Student: The target is a DUF222 domain-containing protein from Actinomycetes, and the chain may be only one domain of it. The binder is a 67-residue minibinder. These are the two sequences at the outset.
Target: MAIVDLVDEVIRVEFPDDPAGVVAMVKDLITLRNAVEARLAAGAAIIDRLGVAKSLVSTTSKVLQANGAAPAAAARWLRIGTGLAGLDRTAGYFRDEFVSAEHVEAVIRGISHIGGRMVGVMSDDFRGQFERKLLGHAISGAPPAEIGRIARAMGNEVAGEEGGLPAAEDASLNTLDYVITGDGRLSGRFDVDAVTGEKMMSALDVWSRPRPQPDGSADARPPTQRRADALHQLLDCGGGGQGFVSAPKTEVMVTVPADHPDPASLRWMGRPRQQLRVMR
Starting binder: MTQAQRDRALYSRIEGAAIMVISTAYEIGLLAIEAAGSEKAREELERALDRLEREVERLESLFGELN

The two are predicted to dock like this:
């Protein structure tokens, strides 16, 4: 039976009028989508292995796009198809439509992450172990994002068993990324170890407490704005004078000098805004 | 590190160890289904049961460090 004959059958599908019937048919269509994506990922890997793109002075992803795939879909099928090398259980569950391409990609990335946390090359036995664990979560209903979180936690445990650090203690995993947006704002994200995080939270706590307005009314700023204002104050203290460390039984704490507990002269609130530029 | 920083790091390690225990339980479930038709899966199941025991012992050890 040719695949094109199945396309005609799908095109002719009509939804029933009842809600339960619609849900059942949508479930069948999702199952069909998962099965087709499994074959597309396998086909992408075969095309890549056979060197078809090299004979066309192109890439495998571009070959797939020339045959009607969207760029993101083509790249994804190729990543999955090549990433399934050595993951026969995952490939089997994907082919048999038990899991989606999204779940499979999370499993592949999860195993790669765990391997990166190990000192040496991941053995076949360890790869099989982590494959079974992540697949077990997937078939039990874990969404792809949860599979990713679980894999990171497993990586932390593996690193700890090999004499490495858990992620909470591993400063080599710290990141701080930022850009200047078109509006001239600094926008970014960070992800840091527990010690760096505690230092930052302790320093910001000094300045982020709610404070009465000059007319005596309650502080109207939400917590997120108070923390942003506190960051400004912290940078002013460090950039324009001596930072203060006040430790109620700790060795690292930054506080406001006693002569500036809640001044209306706080630079953030009374200072003209300045554009901060970060070169990439 | 402060004591609070050490405690937070320890709770993070406890979370990781607990996730490993839970994940091995799911692995065991998957292997139990496969074991009816696969001798390799039966062998892997036996090893997974042994690993679960060690993983529980590690979790208990980490809890002991809180005291």
């Amino acid at each position: 039976m040719a695949i094109v004959d199945l396309v005609d059958e799908v095109i002719r599908v009509e939804f029933p009028d009842d809600p339960a019937g619609v849900v059942a048919m949508v479930k069948d269509l999702i199952t069909l989508r998962n099965a087709v994506e499994a074959r597309l990922a396998a086909g992408a890997a075969i095309i890549d292995r056979l060197g078809v793109a090299k004979s066309l002075v192109s890439t495998t992803s571009k070959v797939l796009q020339a045959n009607g795939a969207a760029p993101a879909a083509a790249a994804r099928w190729l990543r999955i198809g090549t990433g399934l090398a050595g993951l026969d259980r995952t490939a089997g569950y994907f082919r048999d439509e038990f899991v989606s391409a999204e779940h499979v990609e999370a499993v592949i990335r999860g195993i790669s992450h765990i391997g990166g946390r190990m000192v040496g090359v991941m053995s076949d036995d360890f790869r099989g172990q982590f494959e079974r664990k992540l697949l077990g979560h997937a078939i039990s209903g874990a969404p792809p994002a949860e599979i990713g979180r679980i894999a990171r936690a497993m990586g932390n445990e593996v690193a700890g068993e090999e004499g490495g650090l858990p992620a909470a203690e591993d400063a080599s995993l710290n990141t701080l990324d930022y850009v200047i947006t078109g509006d001239g704002r600094l926008s970014g994200r960070f992800d840091v170890d527990a010690v760096t995080g505690e230092k930052m939270m302790s320093a910001l706590d000094v300045w982020s407490r709610p404070r009465p307005q000059p007319d005596g009314s309650a502080d109207a700023r939400p917590p997120t704005q108070r923390r942003a204002d506190a960051l400004h104050q912290l940078l002013d203290c460090g950039g324009g004078g001596q930072g203060f460390v006040s430790a109620p039984k700790t060795e690292v704490m930054v506080t406001v000098p006693a002569d500036h507990p809640d001044p209306a002269s706080l630079r953030w609130m009374g200072r003209p805004r300045q554009q901060l530029r970060v070169m990439r | 590190m402060t004591q609070a920083q050490r405690d937070r790091a320890l709770y993070s390690r406890i979370e990781g160890a607990a996730i490993m225990v839970i994940s091995t339980a799911y692995e065991i479930g998957l292997l139990a289904i496969e074991a009816a038709g696969s001798e390799k899966a039966r062998e892997e199941l036996e090893r997974a049961l042994d690993r679960l025991e060690r993983e529980v012992e590690r979790l208990e050890s980490l809890f002991g460090e809180l005291n």
What does the target offer a binder?

Tutor: The site is built from helices and is rich in charge. Arg89, Arg132, Lys133 and Arg149 are basic, while Glu157 and Glu161 are acidic. Between them lie greasier residues, such as Tyr93, Leu135, Ile139, Ala153 and Met154, and polar ones, such as His137 and Ser140. The binder's first helix supplies most of the contacts, and its second adds mainly charged ones. Bear in mind that the structures and the verdicts on binding are all computed, with no laboratory test behind them.

Student: Take S23I first, in the middle of the binder's helix 1. How does that mutant fare?

Tutor: It is expected to be a much weaker binder, so the starting design stays the running best. Binder Ser23 rests against target Lys133 and hydrogen-bonds to target His137. Isoleucine's side chain is bulkier and cannot hydrogen-bond, which probably hurts here. The model finds no reliable placement for this mutant, so its new contacts can't be read.

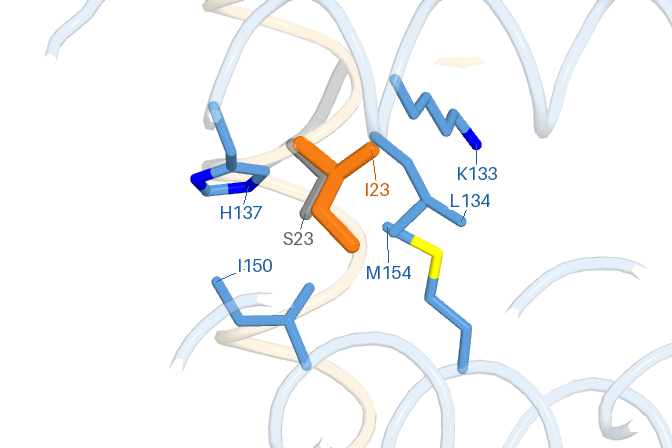
Close-up of S23I laid onto the earlier design's pose, with the old side chain gray, the new one orange and target residues, including Lys133, His137 and Met154, blue. Only one of the repeated predictions is pictured each time, with dashes for its possible hydrogen bonds; a bond that most other predictions lack is treated as absent in the text.

Student: Next is E27D, also in helix 1. The charge stays and the side chain gets shorter.

Tutor: Much weaker binding is predicted, and the running best is unchanged. Binder Glu27 lies along target Arg132 and Lys133 and forms a salt bridge with Arg132. Aspartate is also negative, so charge alone seems not to be enough. The likely problem is reach, though without a trustworthy pose that remains an inference.

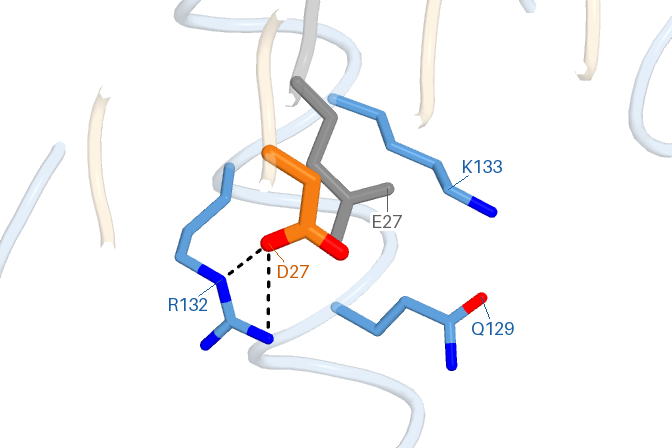
Close-up of E27D, with target residues Gln129, Arg132 and Lys133.

Student: What about L31I, further along helix 1?

Tutor: No real change in binding is expected, and the change is not carried forward. Leucine and isoleucine are equally greasy and similar in size, and both touch target Arg132. Elsewhere, binder Glu44 loses its contact and salt bridge with Arg132, and binder Glu55 loses its salt bridge with Lys133. The contacts don't explain why those losses leave the prediction level.

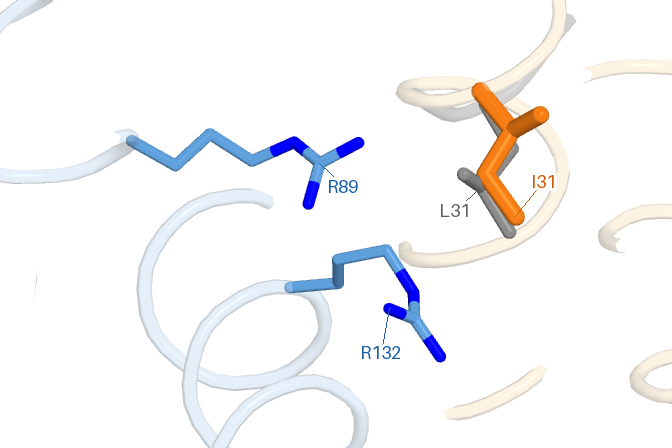
Close-up of L31I, with target residues Arg89 and Arg132.

Student: Now a double mutant, E27K + E44N, with one change in each helix.

Tutor: This one is expected to be a far weaker binder, and the running best stands. Binder Glu27 pairs with target Arg132, and binder Glu44 pairs with target Arg89 and Arg132. Lysine puts a positive charge among basic residues, and asparagine removes a negative one, so repulsion and lost pairing are both plausible causes. The two changes can't be separated, and the pose is too uncertain to show new contacts.

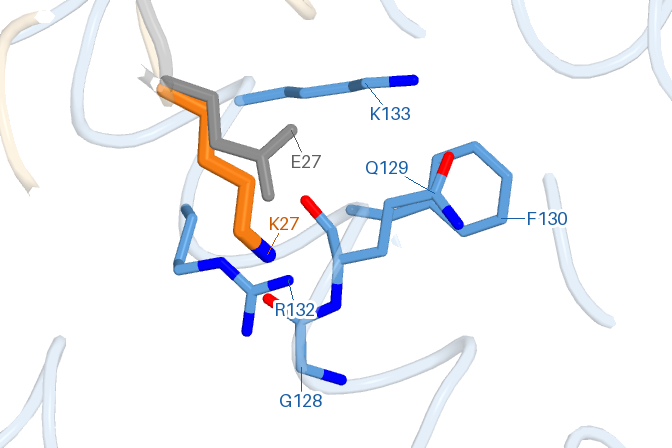
Close-up of E27K laid onto the earlier design's pose, with target residues including Gln129, Arg132 and Lys133.

Student: G16N gives helix 1 a side chain where there was none. What happens?

Tutor: The mutant is expected to be a stronger binder, and it becomes the running best, so Asn16 is carried forward. Binder Gly16 only grazes target Ala153 and Glu157, whereas Asn16 makes a proper contact with Glu157. A small polar side chain probably suits this spot because it adds contact without adding charge. Binder Leu30 also picks up target Ile139.

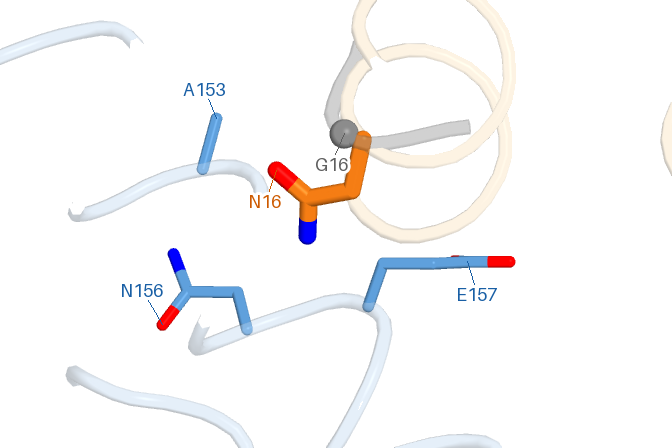
Close-up of G16N, with target residues Ala153, Asn156 and Glu157.

Student: Then N16E + S23L, both in helix 1.

Tutor: Binding is predicted to be much weaker, so Asn16 and Ser23 stay. Glutamate at 16 would bring a negative charge near target Glu157. Leucine at 23, like the isoleucine tried there, cannot hydrogen-bond to target His137 through its side chain. Either could be to blame, and with no dependable pose the shares can't be assigned.

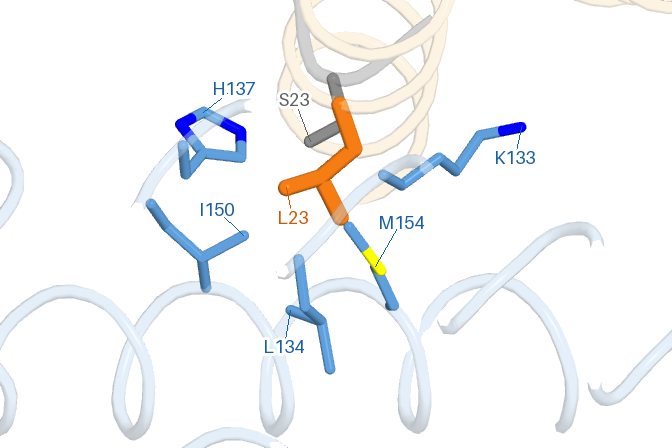
Close-up of S23L laid onto the earlier design's pose, with target residues including Lys133, His137 and Met154.

Student: Helix 2 gets a double mutant, R51L + R58E.

Tutor: It is expected to be a far weaker binder, and the running best holds. Binder Arg58 forms salt bridges with target Glu157 and Glu161, so reversing its charge would plausibly turn attraction into repulsion. Binder Arg51 is less clear-cut: it touches target Gln129 but sits near the positive Arg132 and Lys133. Suspicion leans towards R58E, yet neither change is tested alone and the pose is unreliable.

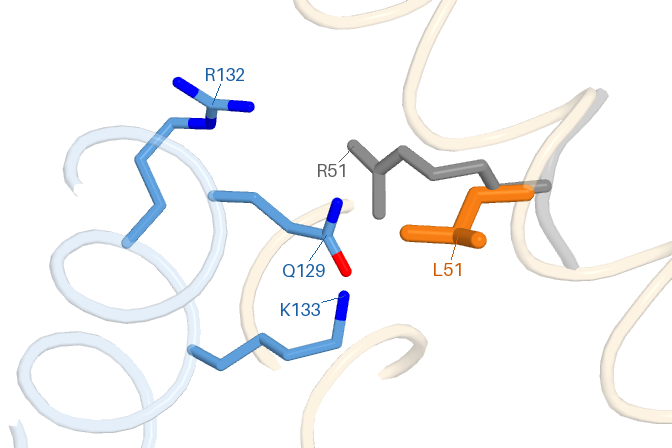
Close-up of R51L laid onto the earlier design's pose, with target residues Gln129, Arg132 and Lys133.

Student: E34Q, near the end of helix 1, swaps a charged side chain for a neutral one of similar size.

Tutor: The prediction is for much weaker binding, and Glu34 stays. Binder Glu34 has a salt bridge with target Arg89 and a hydrogen bond to target Tyr93. Gln34 keeps only a hydrogen bond to Arg89, so the lost negative charge is the likely cause. Nearby contacts shift too: binder Leu30 leaves Tyr93 for Arg132, and binder Met20 loses Phe130.

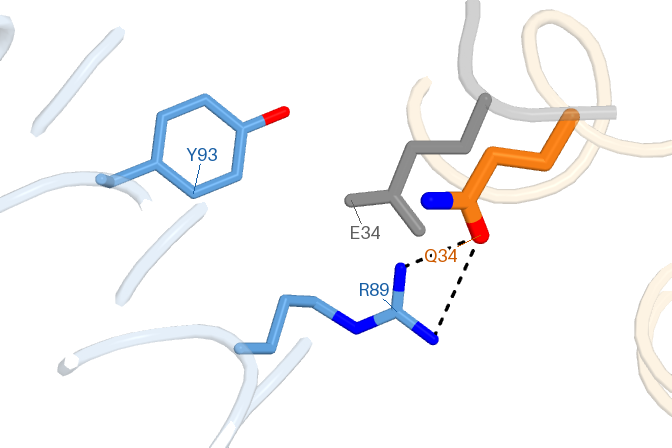
Close-up of E34Q, with target residues Arg89 and Tyr93.

Student: Y11R + G29Q comes next, at two helix 1 positions with no steady contact with the target.

Tutor: This mutant is expected to bind more strongly and becomes the running best, so both changes are carried forward with Asn16. Gln29 now hydrogen-bonds to target Ser140, which glycine, lacking a side chain, could not do that way. Arg11 still touches nothing steadily. The contacts therefore point to G29Q, but the changes arrive together and the credit can't be settled.

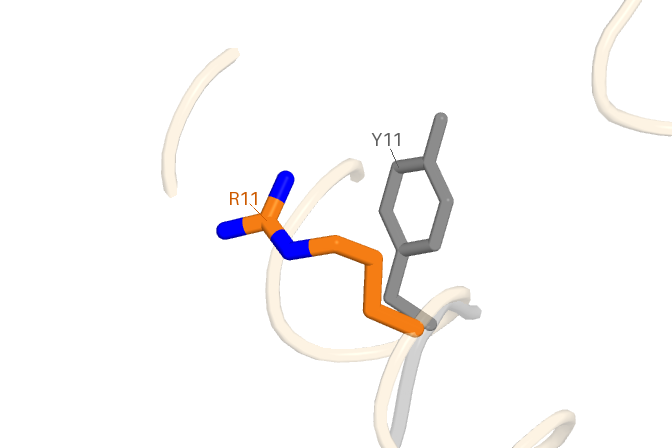
Close-up of Y11R, with no target residue near enough to be drawn.

Student: And I22M, in helix 1?

Tutor: Its predicted binding is about level with the running best, which keeps Ile22. The isoleucine only brushes target His137, while methionine makes a fuller contact. That extra contact brings no predicted gain. Both side chains are nonpolar, so the change in character is small.

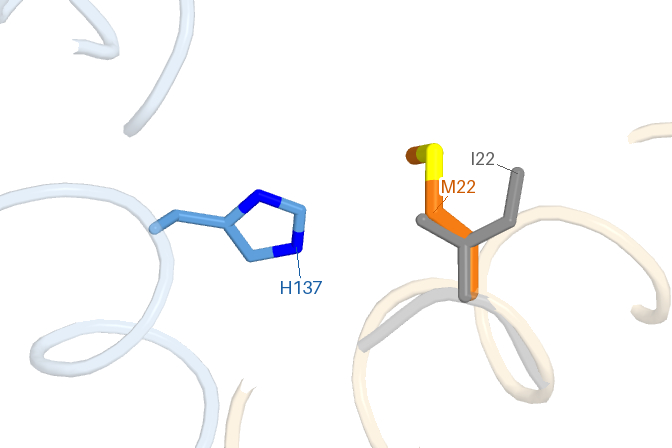
Close-up of I22M, with target residue His137.

Student: A25G + I33V trims two helix 1 side chains.

Tutor: No meaningful difference in binding is predicted, and neither change is kept. Binder positions 25 and 33 have no steady contact with the target before or after, which probably explains the flat result. Binder Leu30 does lose its contact with target Ile139, without a visible cost.

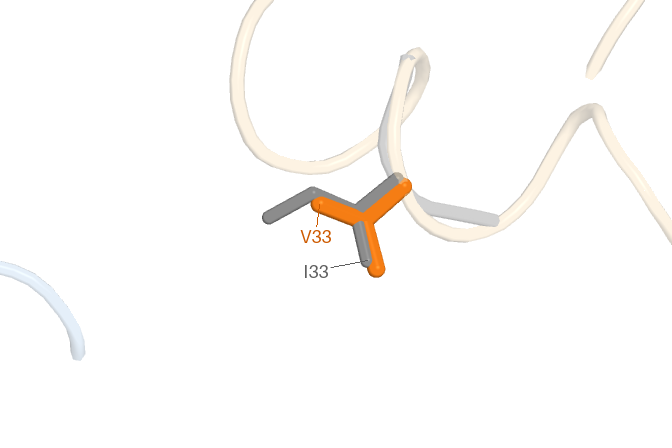
Close-up of I33V, with the old binder laid onto the new pose and no target residue near enough to be drawn.

Student: M20G removes a whole side chain from helix 1.

Tutor: The mutant is expected to be a weaker binder, a plain drop though not among the largest, and Met20 stays. Binder Met20 reaches target Phe130, Lys133, Met154 and Glu157. Glycine has no side chain to replace any of that, which likely accounts for the loss. Binder Thr24 also loses its hydrogen bond to Lys133, and binder Arg58 its contact with Glu157.

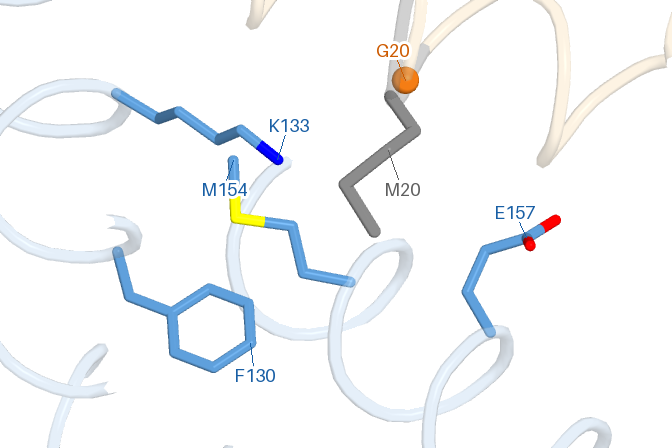
Close-up of M20G, with target residues Phe130, Lys133, Met154 and Glu157.

Student: How about I22L + A25G?

Tutor: Binding is predicted to stay about the same, so the running best is unchanged. Leu22 touches target His137 more fully than Ile22 does, much as methionine does, again with no predicted benefit. Position 25 stays out of contact. Swapping one greasy side chain for another at 22 seems to matter little.

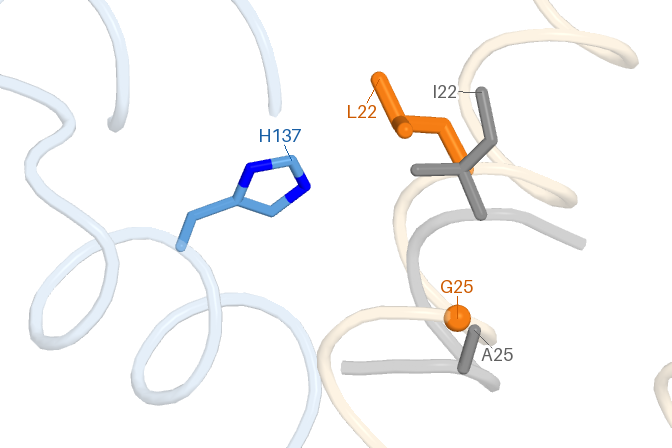
Close-up of I22L + A25G, with target residue His137.

Student: N16S + E27V returns to two positions already discussed.

Tutor: A much weaker binder is expected, and Asn16 and Glu27 remain. In the running best, binder Asn16 touches target Ala153, and binder Glu27 pairs with target Arg132. Valine has no charge for that pairing, which is a likely reason for the fall. Serine's part is unknown, because the two changes come together and the pose isn't trustworthy.

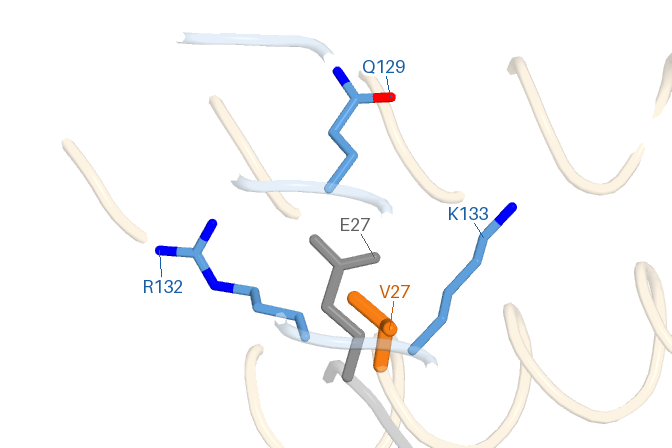
Close-up of E27V, with target residues Gln129, Arg132 and Lys133.

Student: I33V + L49I pairs one change in helix 1 with one in helix 2.

Tutor: The mutant is predicted to bind about as well as the running best, and neither change is adopted. Neither position has a steady contact with the target, before or after. Each swap also keeps a nonpolar side chain, so a neutral result is unsurprising.

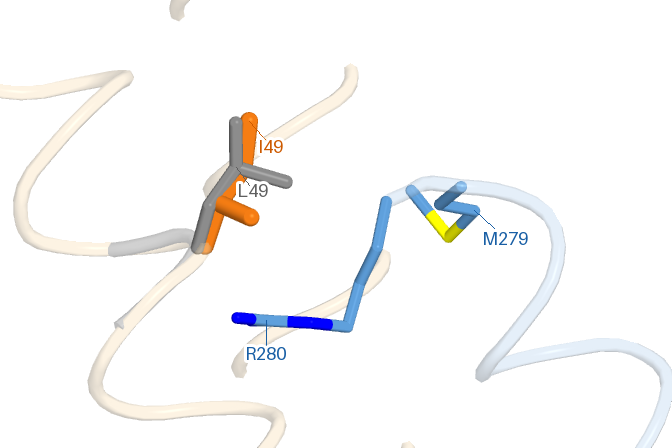
Close-up of L49I, with the old binder laid onto the new pose and target residues Met279 and Arg280.

Student: And T24I, in the middle of helix 1?

Tutor: Far weaker binding is expected, so Thr24 stays. Binder Thr24 hydrogen-bonds to target Lys133; isoleucine's side chain can't, and it hardly meets that lysine. Losing a polar partner is the probable cause. Around it, binder Glu27 gains a salt bridge with Lys133, but binder Glu55 loses its own and ends up near target Glu157, where negative faces negative.

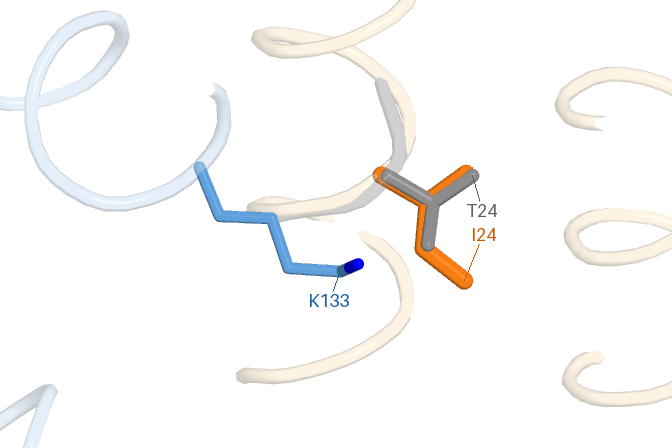
Close-up of T24I, with the old binder laid onto the new pose and target residue Lys133.

Student: So which design comes out on top?

Tutor: The one carrying G16N, Y11R and G29Q, which is predicted to be a much stronger binder than the starting design.
Best binder: MTQAQRDRALRSRIENAAIMVISTAYEIQLLAIEAAGSEKAREELERALDRLEREVERLESLFGELN

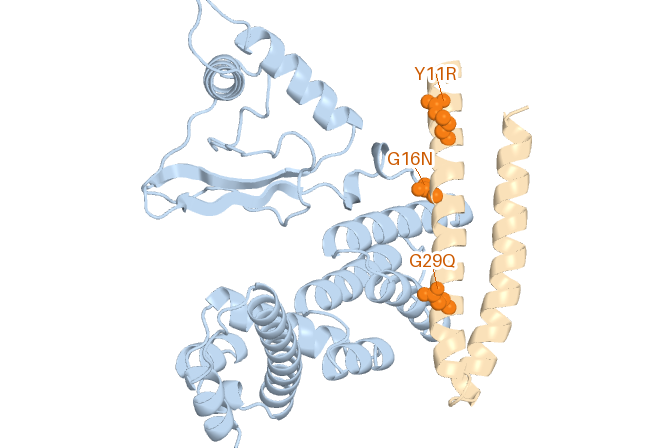
The whole complex, with the target pale blue, the binder pale orange and the side chains that differ from the start shown as orange spheres.

Student: What does this target want from a binder, then?

Tutor: The predictions favor matching its charges. Facing Arg89, Arg132 and Lys133, they favor glutamate at binder positions 27 and 34; aspartate at 27 and glutamine at 34 each fail alone. Glu44 probably helps in the same way, but it is tested only alongside E27K. Near Glu157 and Glu161, a positive residue at 58 looks sensible and a negative one risky, though that too rests on a double mutant.

Small polar side chains suit positions 23 and 24, beside His137 and Lys133, and greasy replacements there are best avoided. Position 20 wants a sizeable nonpolar side chain such as methionine. Asparagine is favored over glycine at 16, and glutamine at 29 is promising, if not proven apart from Y11R. Positions 22 and 31 tolerate swaps between similar greasy residues, and 25, 33 and 49 accept the mild changes tried, so they offer little leverage. More contact alone is no guarantee of a better prediction, as position 22 shows.